Q: The target is the glutaredoxin domain of Arabidopsis thaliana Glutaredoxin-C10: ESKIGRLISEHPVIIFTRFSSCCMCHVMKKLLSTVGVHPTVIEIDDGEIAYLAVEAAPVLFIGGTCVGGFESLVALHLSGQLIPRLVEVGALW

The starting antibody Fv is: VH: QITLKESGPTLVKPTQTLTLTCTFSGFSLSELPVAVSWIRQPPGKALEWLASIISNDHKYYNPSLKSRLTVTKDTSKNQVVLTMTNMDPVDTATYYCARAERRIFGYWGQGTLVTVSS VL: DIQMTQSPSSLSTSVGDRVTITCRASQDIDDDLAWYQQKPGKAPKLLIYDADKLQSGVASRFSGSGSGTDFTFTISSLQPEDVATYFCQQYYTDSLTFGQGTKLEIK

Structure prediction before any mutation:
């Protein structure tokens, strides 16, 4: 099992990012914090991004499922699906 | 109107198991993100969170007490039950149940004093 | 576990005075902090959540501020009915912890 695969399975809410200080990572963290969740944030390099087969960093996983970047997170929240997903994986109560 | 009430024994001997029941009304554990939680307060001392349970049966325990605690629910009766094993005089406290939203306790029961002594 | 340290442990002041109580977390807890009021023989009552947000039905003389590790609770003008113990609670982690409380009395 890869390090990245293990991190995804072990952490209910995880963000992979090139730089933890980047603006998009910050706004994603703030949105989650507003609903009461503090994600695990992991800095990754170019090889690790390629391994994830994602279009861009930062990228959010909830309960092992890729959500995507900030726009995807906002869409999940506005559709009313974010909070139920967070409760389902045990990240929010 | 939301209410919670604790029930169970008020006197327990050392080594015995305490079982407390929280009966609530005005809400259901089918509501998200809502939990029913147990918090205790020894006389004159700080509050200590014990356990929480939510609608999908996820359970959360104070790590220092986890081996002694079990929390369960009966959604049809609007009840949550706390079991705490191997009681000791230091466990003497007022035990509260409370409704939590986002881990914040907006509604509390009146509390029940449980004394642990020989 | 995140340790929550309140100061002062007690204070006595006059009706109409401004009261300030502090709460310090052993690590950064963002703004995940609540303040409660507990009168003798009663269950706690939630006053402030998310460090600075007033719970519905709570008097506007109560307020909170801070983020990170240092938080302040303020009563702008103390009233006789405010005699109580006040305590903070962090909910940054799933291991919830409370401050030890500050007992407030009127001279």
């Amino acid at each position: 099992e890869s390090k990245i695969g293990r991190l995804i399975s072990e952490h209910p809410v995880i963000i992979f990012t090139r730089f933890s200080s980047c603006c998009m990572c910050h706004v994603m963290k703030k949105l989650l914090s507003t609903v009461g969740v503090h994600p695990t944030v992991i800095e990754i390099d170019d090889g690790e991004i390629a391994y994830l087969a994602v279009e861009a960093a930062p990228v959010l996983f909830i309960g092992g499922t890729c959500v995507g970047g900030f726009e995807s997170l906002v869409a999940l929240h506005l559709s009313g699906q974010l909070i139920p997903r967070l409760v389902e994986v045990g990240a929010l109560w | 109107q939301i209410t919670l009430k604790e029930s169970g024994p008020t006197l327990v001997k050392p080594t015995q198991t305490l079982t407390l029941t929280c009966t609530f009304s005005g809400f259901s554990l089918s509501e998200l993100p809502v939990a029913v939680s147990w918090i205790r307060q020894p006389p004159g001392k700080a509050l200590e969170w014990l356990a929480s349970i939510i609608s999908n049966d996820h359970k959360y325990y104070n790590p220092s007490l986890k081996s002694r605690l079990t929390v369960t629910k009966d959604t049809s009766k609007n009840q949550v039950v706390l079991t705490m094993t191997n009681m000791d005089p230091v466990d003497t406290a007022t035990y509260y149940c409370a409704r939590a939203e986002r881990r914040i306790f907006g509604y509390w029961g009146q509390g029940t004093l449980v004394t642990v002594s020989s | 576990d995140i340790q929550m340290t309140q100061s002062p442990s007690s204070l006595s002041t006059s009706v109409g005075d401004r009261v300030t109580i502090t709460c310090r977390a052993s690590q950064d807890i963002d703004d995940d902090l609540a303040w409660y009021q507990q009168k003798p023989g009663k269950a706690p009552k939630l006053l402030i959540y998310d460090a600075d947000k007033l719970q519905s039905g709570v008097a506007s003389r109560f307020s909170g501020s801070g983020s990170g590790t240092d938080f302040t609770f303020t009563i702008s003008s103390l009233q006789p009915e405010d005699v109580a113990t006040y305590f903070c609670q962090q909910y940054y982690t799933d291991s919830l912890t409370f401050g030890q409380g500050t007992k407030l009395e009127i001279k």

A: Every structure here is computed, and every statement about binding is a prediction rather than a measurement.

Q: Numbering sequentially along each chain, heavy (HC) and light (LC), what do HC p.Asn56Arg and HC p.Tyr60Trp do in round 1?

A: Predicted affinity falls, so the starting design remains the reference. HC Asn56 and HC Tyr60 hydrogen-bond to the backbone of target Val87 and Gly90, respectively. The arginine only grazes the target, while the tryptophan rests against target Gly90 and Trp93. The added packing probably cannot repay the lost hydrogen bonds.

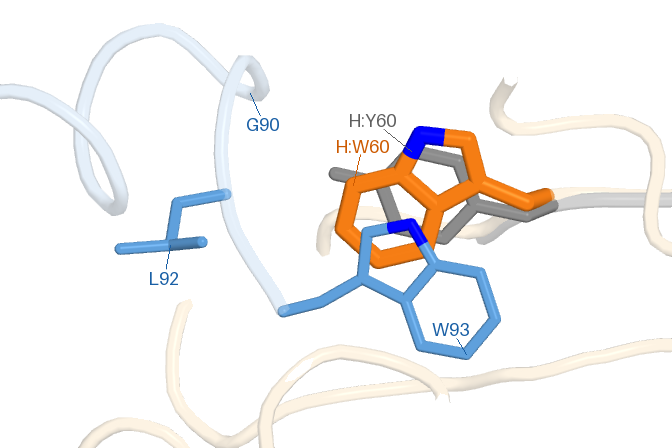
HC p.Tyr60Trp beside target Gly90, Leu92 and Trp93, with the old side chain gray, the new one orange and the target's residues blue. Dashes in these pictures mark polar contacts in a single prediction; only those that persist from model to model count as bonds in the text.

Q: Round 2 combines HC p.Leu32Val, HC p.Pro33Phe and HC p.Arg103Phe. What happens?

A: Predicted affinity falls sharply. In the reference, HC Leu32 and HC Pro33 lie against target Val87 and Leu92, and HC Arg103 hydrogen-bonds to the backbone of target Gly36 and Trp93. The variant cannot be placed reliably, so its contacts cannot explain the drop.

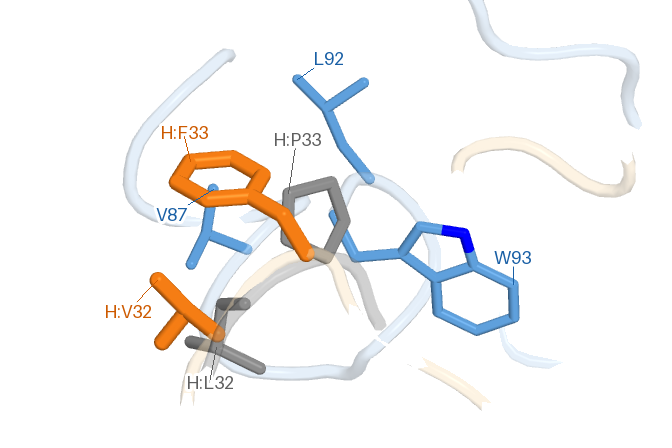
HC p.Pro33Phe and HC p.Leu32Val with target Val87, Leu92 and Trp93, the old binder overlaid on the new pose.

Q: And round 3, HC p.Pro33Gly with HC p.Tyr60Trp?

A: There is a large fall in predicted affinity. The edits remove the proline ring that meets target Leu92 and the tyrosine that bonds to target Gly90. No dependable model shows what replaces those contacts.

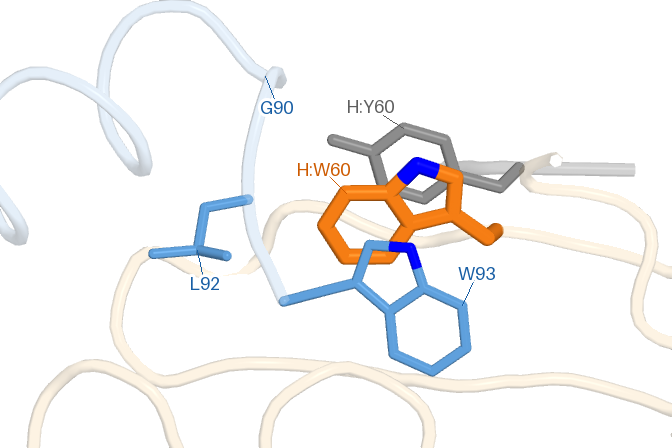
HC p.Tyr60Trp with target Gly90, Leu92 and Trp93.

Q: What about HC p.Pro33Gly with HC p.Tyr60His in round 4?

A: Predicted affinity holds about level, and the reference stays. HC Gly33 gives up the packing against target Leu92, but HC His60 keeps the bond to target Gly90 and adds one to target Trp93. Only HC position 60 differs from round 3, so histidine suits this background better than tryptophan, perhaps through those bonds.

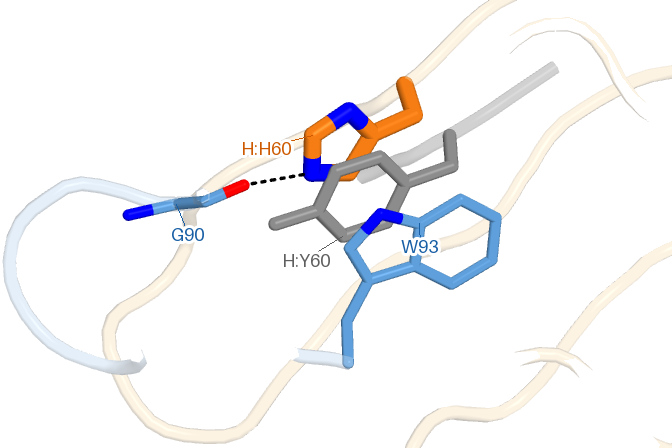
HC p.Tyr60His with target Gly90 and Trp93.

Q: Round 5 brings HC p.Ile54Asp, HC p.Asn56Arg, HC p.Tyr60Trp and HC p.Glu101His. How does it fare?

A: Predicted affinity rises greatly, and all four edits enter the reference. HC Arg56 trades the asparagine's backbone bond for a salt bridge with target Glu88, and HC Trp60 lies against target Gly90 and Trp93. HC Asp54 loses the isoleucine's packing with target Trp93, which HC His101, like the glutamate before it, only brushes.

Round 1 has the same arginine and tryptophan, so the difference comes from HC Asp54, HC His101 or both. The nearby aspartate may help orient the arginine, though neither edit is tested alone.

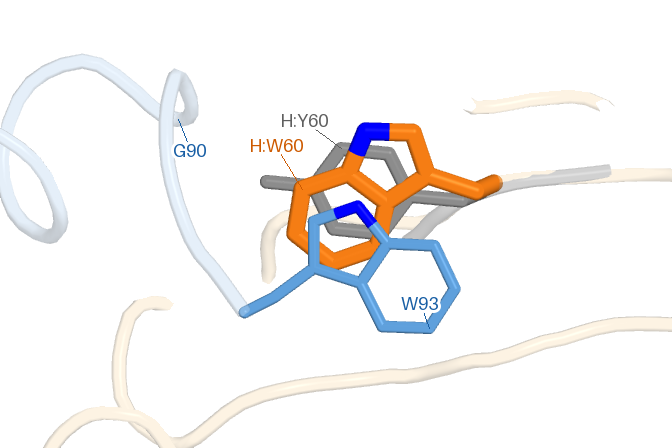
HC p.Tyr60Trp with target Gly90 and Trp93.

Q: What comes of HC p.Pro33Ala, HC p.Arg56Asn and HC p.Ala100Ser in round 6?

A: Predicted affinity is essentially unchanged, and the edits are not kept. HC Ala33 still meets target Leu92, but neither it nor HC Ser100 retains the packing with target Trp93. HC Asn56 regains its bond to the backbone of target Val87 in place of the salt bridge, suggesting that the bridge is replaceable.

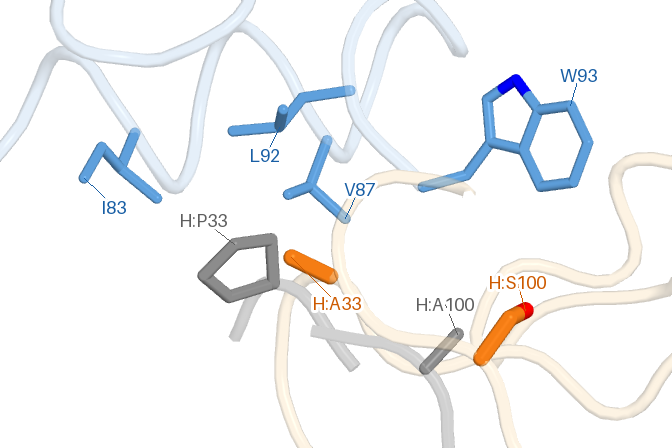
HC p.Pro33Ala and HC p.Ala100Ser with target Ile83, Val87, Leu92 and Trp93.

Q: Round 7 has HC p.Leu32Ile, HC p.Arg56Thr and LC p.Tyr92Asn. What is the result?

A: This time predicted affinity falls. HC Ile32 preserves the contacts with target Pro84 and Val87, and LC Asn92 swaps packing against target His38 for a hydrogen bond. HC Thr56 makes neither arginine's salt bridge nor asparagine's backbone bond, which may contribute to the loss.

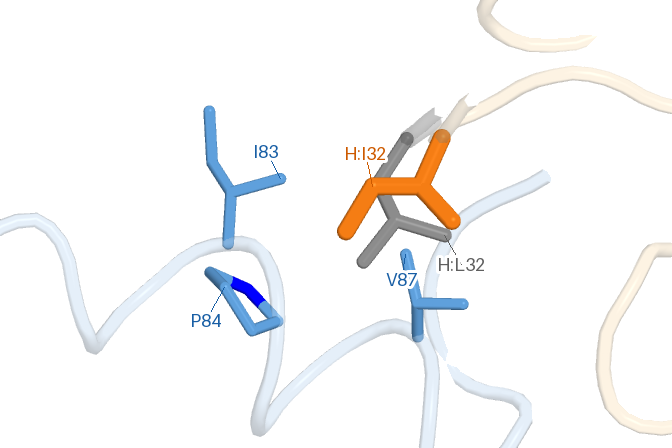
HC p.Leu32Ile with target Ile83, Pro84 and Val87.

Q: And HC p.Ser52Phe, HC p.Asp54Ile and HC p.Arg56Trp in round 8?

A: Predicted affinity falls steeply. Tryptophan cannot reproduce the salt bridge to target Glu88, and phenylalanine may crowd target Trp93 where the small HC Ser52 fits. This is chemical inference, since the new binding geometry is uncertain.

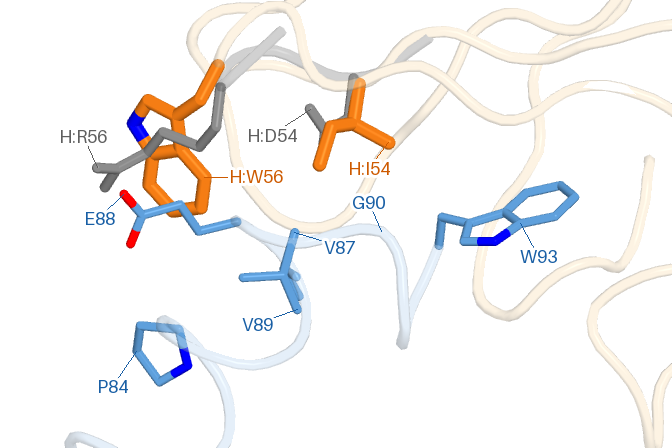
HC p.Asp54Ile and HC p.Arg56Trp near target Val87, Glu88 and Trp93, the old binder superimposed on the new pose.

Q: Round 9 tries HC p.Arg56Asn, HC p.Trp60His, HC p.His101Asn and HC p.Phe105Leu. What follows?

A: A large fall in predicted affinity. HC Asn56 loses the salt bridge, here without recovering the bond to target Val87. HC His60 gains a hydrogen bond to target Trp93 but loses the packing with target Gly90. HC positions 101 and 105 have little or no target contact before or after, so their share is unclear.

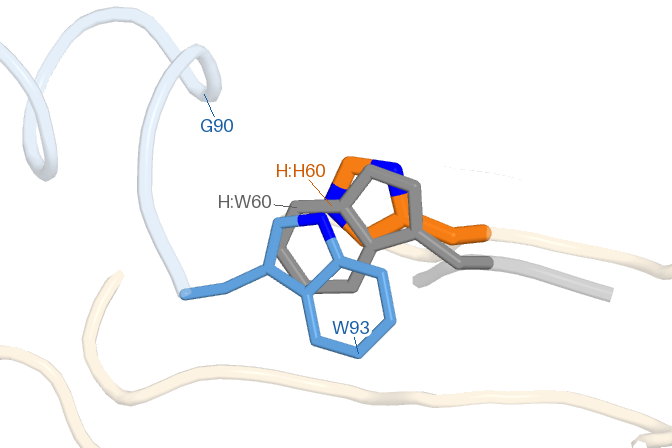
HC p.Trp60His with target Gly90 and Trp93.

Q: How do HC p.Trp60Leu and LC p.Leu96Gly do in round 10?

A: Predicted affinity falls far below the reference. Both original side chains press against target Trp93, so shrinking them plausibly leaves its ring poorly supported. The modelled complex is too uncertain to confirm that.

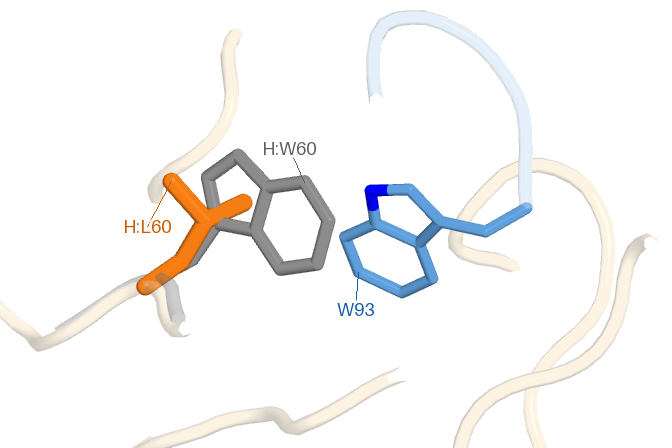
HC p.Trp60Leu with target Trp93, the old binder overlaid on the new pose.

Q: What about round 11, with HC p.Trp60Met, HC p.Arg103Phe, LC p.Tyr92Leu and LC p.Leu96Ile?

A: Again predicted affinity falls heavily, and no trustworthy arrangement emerges. In the reference, LC Tyr92 lies against target His38 and the other three meet target Trp93. All the replacements are hydrophobic, which suggests that hydrophobicity alone cannot stand in for shape and hydrogen bonding.

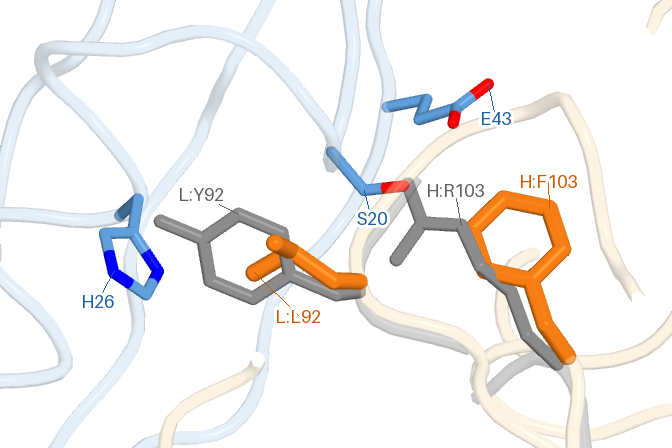
HC p.Arg103Phe and LC p.Tyr92Leu with target Ser20, His26 and Glu43, the old binder aligned to the new pose.

Q: Round 12 pairs HC p.Leu32Val with HC p.Arg103Glu. What happens?

A: Predicted affinity falls sharply, with the binder's placement unresolved. Valine shortens a side chain that reaches target Pro84 and Val87. HC Arg103 bonds to the backbone of target Gly36 and Ala91, and a charged glutamate side chain cannot donate such bonds. Either edit could matter.

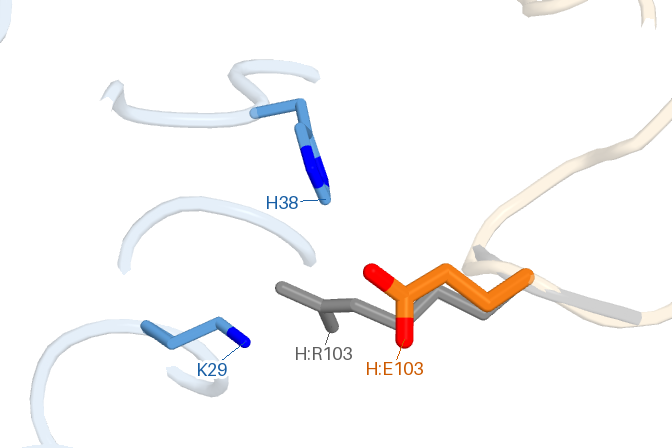
HC p.Arg103Glu with target Lys29 and His38, the old binder superimposed on the new pose.

Q: And round 13, with HC p.Pro33Tyr, HC p.Ala35Gly, HC p.Arg56Gly and HC p.Trp60Arg?

A: The fall in predicted affinity is large. HC Tyr33 and HC Arg60 gain hydrogen bonds to the backbone of target Val35 and Gly90. However, HC positions 33 and 35 stop packing against target Trp93, and HC Gly56 loses the salt bridge. Those losses apparently outweigh the new bonds.

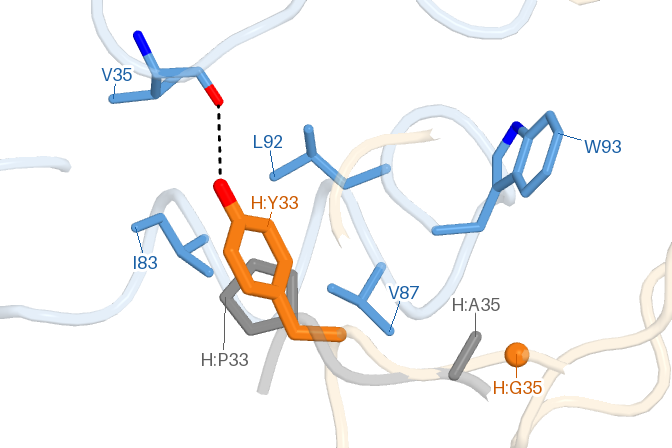
HC p.Pro33Tyr and HC p.Ala35Gly near target Val35, Leu92 and Trp93.

Q: What do HC p.Ser52Trp, HC p.Trp60Leu and HC p.Arg103Val give in round 14?

A: Predicted affinity falls a long way. All three positions border target Trp93 in the reference, and the new contacts cannot be read with confidence. Adding bulk at one while trimming the others may deform the pocket.

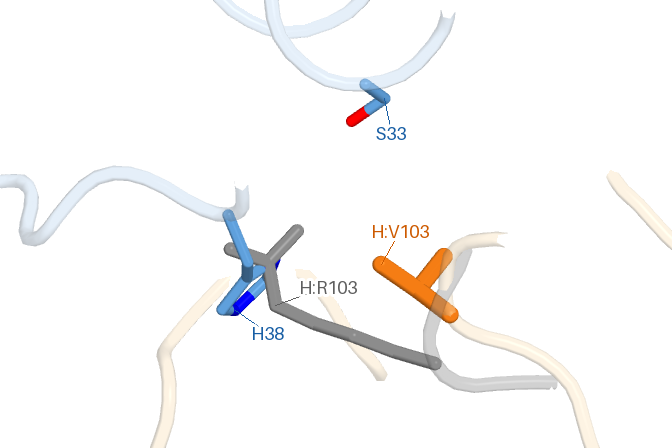
HC p.Arg103Val with target Ser33 and His38, the old binder overlaid on the new pose.

Q: Round 15 makes HC p.Ala35Tyr, HC p.Trp60Val, HC p.Arg103Tyr and LC p.Asp32Asn. How does that go?

A: It brings a steep fall in predicted affinity, without a credible docking position. The HC edits all alter residues lining target Trp93, and the LC edit removes the charge from a hydrogen-bond partner of target His38. Their effects cannot be separated.

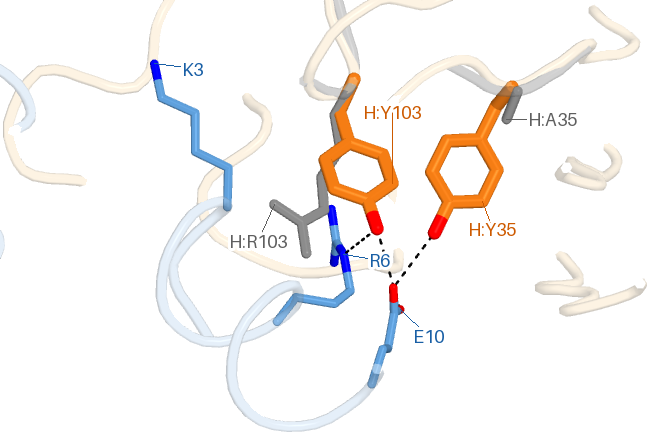
HC p.Arg103Tyr and HC p.Ala35Tyr with target Lys3, Arg6 and Glu10, the old binder aligned to the new pose.

Q: What about HC p.Pro33Gly, HC p.Ala100Thr and LC p.Tyr91Ser in round 16?

A: Predicted affinity rises slightly, and all three join the reference. HC Gly33 only skims target Leu92 and Trp93, where proline packs. HC Thr100 keeps alanine's contact with target Trp93, and LC position 91 has no stable target contact either way. HC Arg102 gains a bond to the backbone of target Thr34, perhaps through a small loop adjustment. HC Gly33 and HC Trp60 also occur together in round 3, so their effect seems to depend on their surroundings.

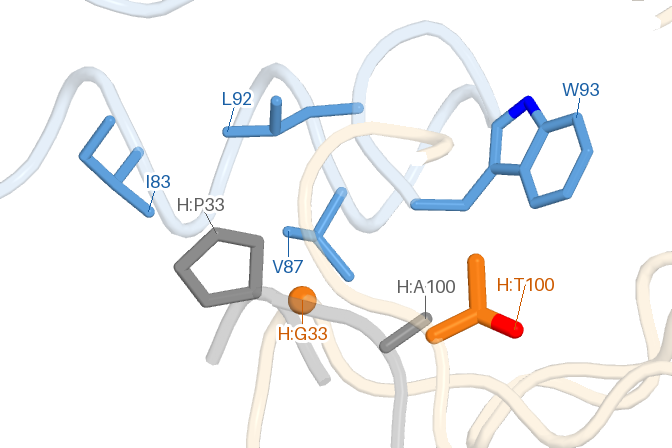
HC p.Pro33Gly and HC p.Ala100Thr with target Ile83, Val87, Leu92 and Trp93.

Q: Round 17 pairs HC p.Ser55Gly with HC p.Phe105Leu. What is the result?

A: A small rise in predicted affinity makes this the reference. HC position 55 loses a faint touch on target Val87, and HC position 105 has no lasting target contact before or after. The contacts do not explain the gain.

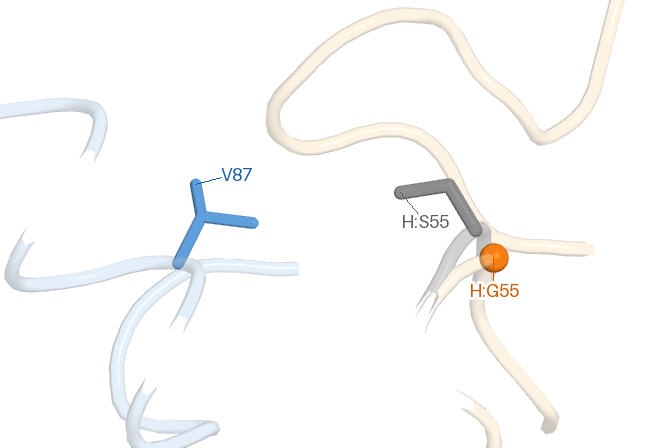
HC p.Ser55Gly with target Val87.

Q: And round 18, with HC p.Arg56Lys, HC p.Thr100Leu, HC p.Arg102Lys and LC p.Asp94Met?

A: Predicted affinity falls, and the reference stands. HC Lys56 preserves the salt bridge, but HC Lys102 loses arginine's bonds to target Thr34 and Trp93 and its packing with target Val35. HC Leu100 and LC Met94 still meet target Trp93, though the aspartate's hydrogen bond to it is gone, as is packing from HC Ala35 and HC Ser52. A looser hold on that tryptophan is a plausible cause.

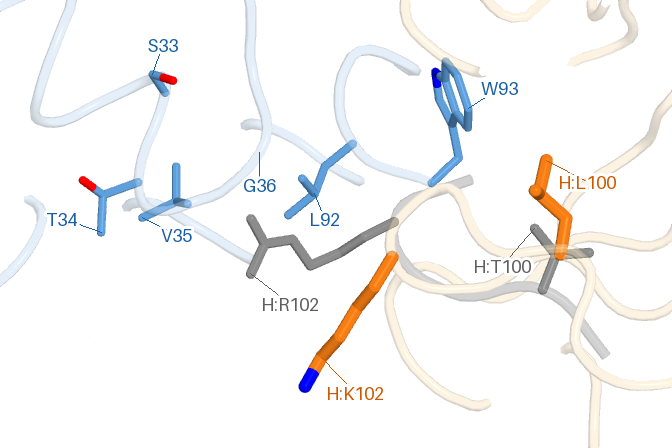
HC p.Arg102Lys and HC p.Thr100Leu near target Thr34, Val35, Leu92 and Trp93.

Q: Which design comes out best overall?

A: The round 17 design, with predicted affinity far above the start and a confidently modelled interface: VH: QITLKESGPTLVKPTQTLTLTCTFSGFSLSELGVAVSWIRQPPGKALEWLASIDGRDHKWYNPSLKSRLTVTKDTSKNQVVLTMTNMDPVDTATYYCARTHRRILGYWGQGTLVTVSS VL: DIQMTQSPSSLSTSVGDRVTITCRASQDIDDDLAWYQQKPGKAPKLLIYDADKLQSGVASRFSGSGSGTDFTFTISSLQPEDVATYFCQQSYTDSLTFGQGTKLEIK

It carries HC Gly33, Asp54, Gly55, Arg56, Trp60, Thr100, His101 and Leu105, plus LC Ser91.

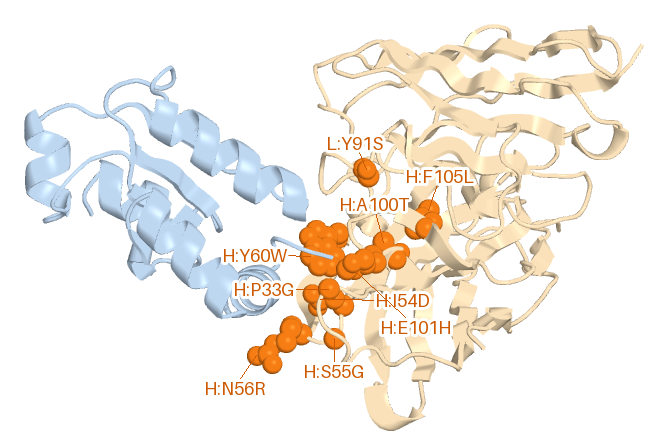
The whole final complex, target pale blue and binder pale orange, with side chains that differ from the start as orange spheres.

Q: What does this target want from a binder?

A: The predictions favor a fitted pocket around target Trp93, with small side chains at HC positions 35, 52 and 100, packing from HC Trp60 and LC Leu96, and a hydrogen bond from LC Asp94. HC Arg102 and HC Arg103 hold that residue backbone to backbone, while also bonding to the backbone of target Thr34, Gly36 and Ala91.

Around the pocket, the favored design sets hydrophobic HC Leu32 against target Pro84 and Val87, HC His58 along target Glu88 to Gly90, and LC Asp32 and LC Tyr92 at target His38. HC position 56 appears to suit an arginine that reaches target Glu88, or an asparagine that bonds to target Val87.

The predictions disfavor designs that replace HC Arg103, put aromatic rings at HC positions 35 or 52, or remove the ring at HC position 60. Each such edit comes with others, so these are patterns across combinations, and any one edit may behave differently in a new background.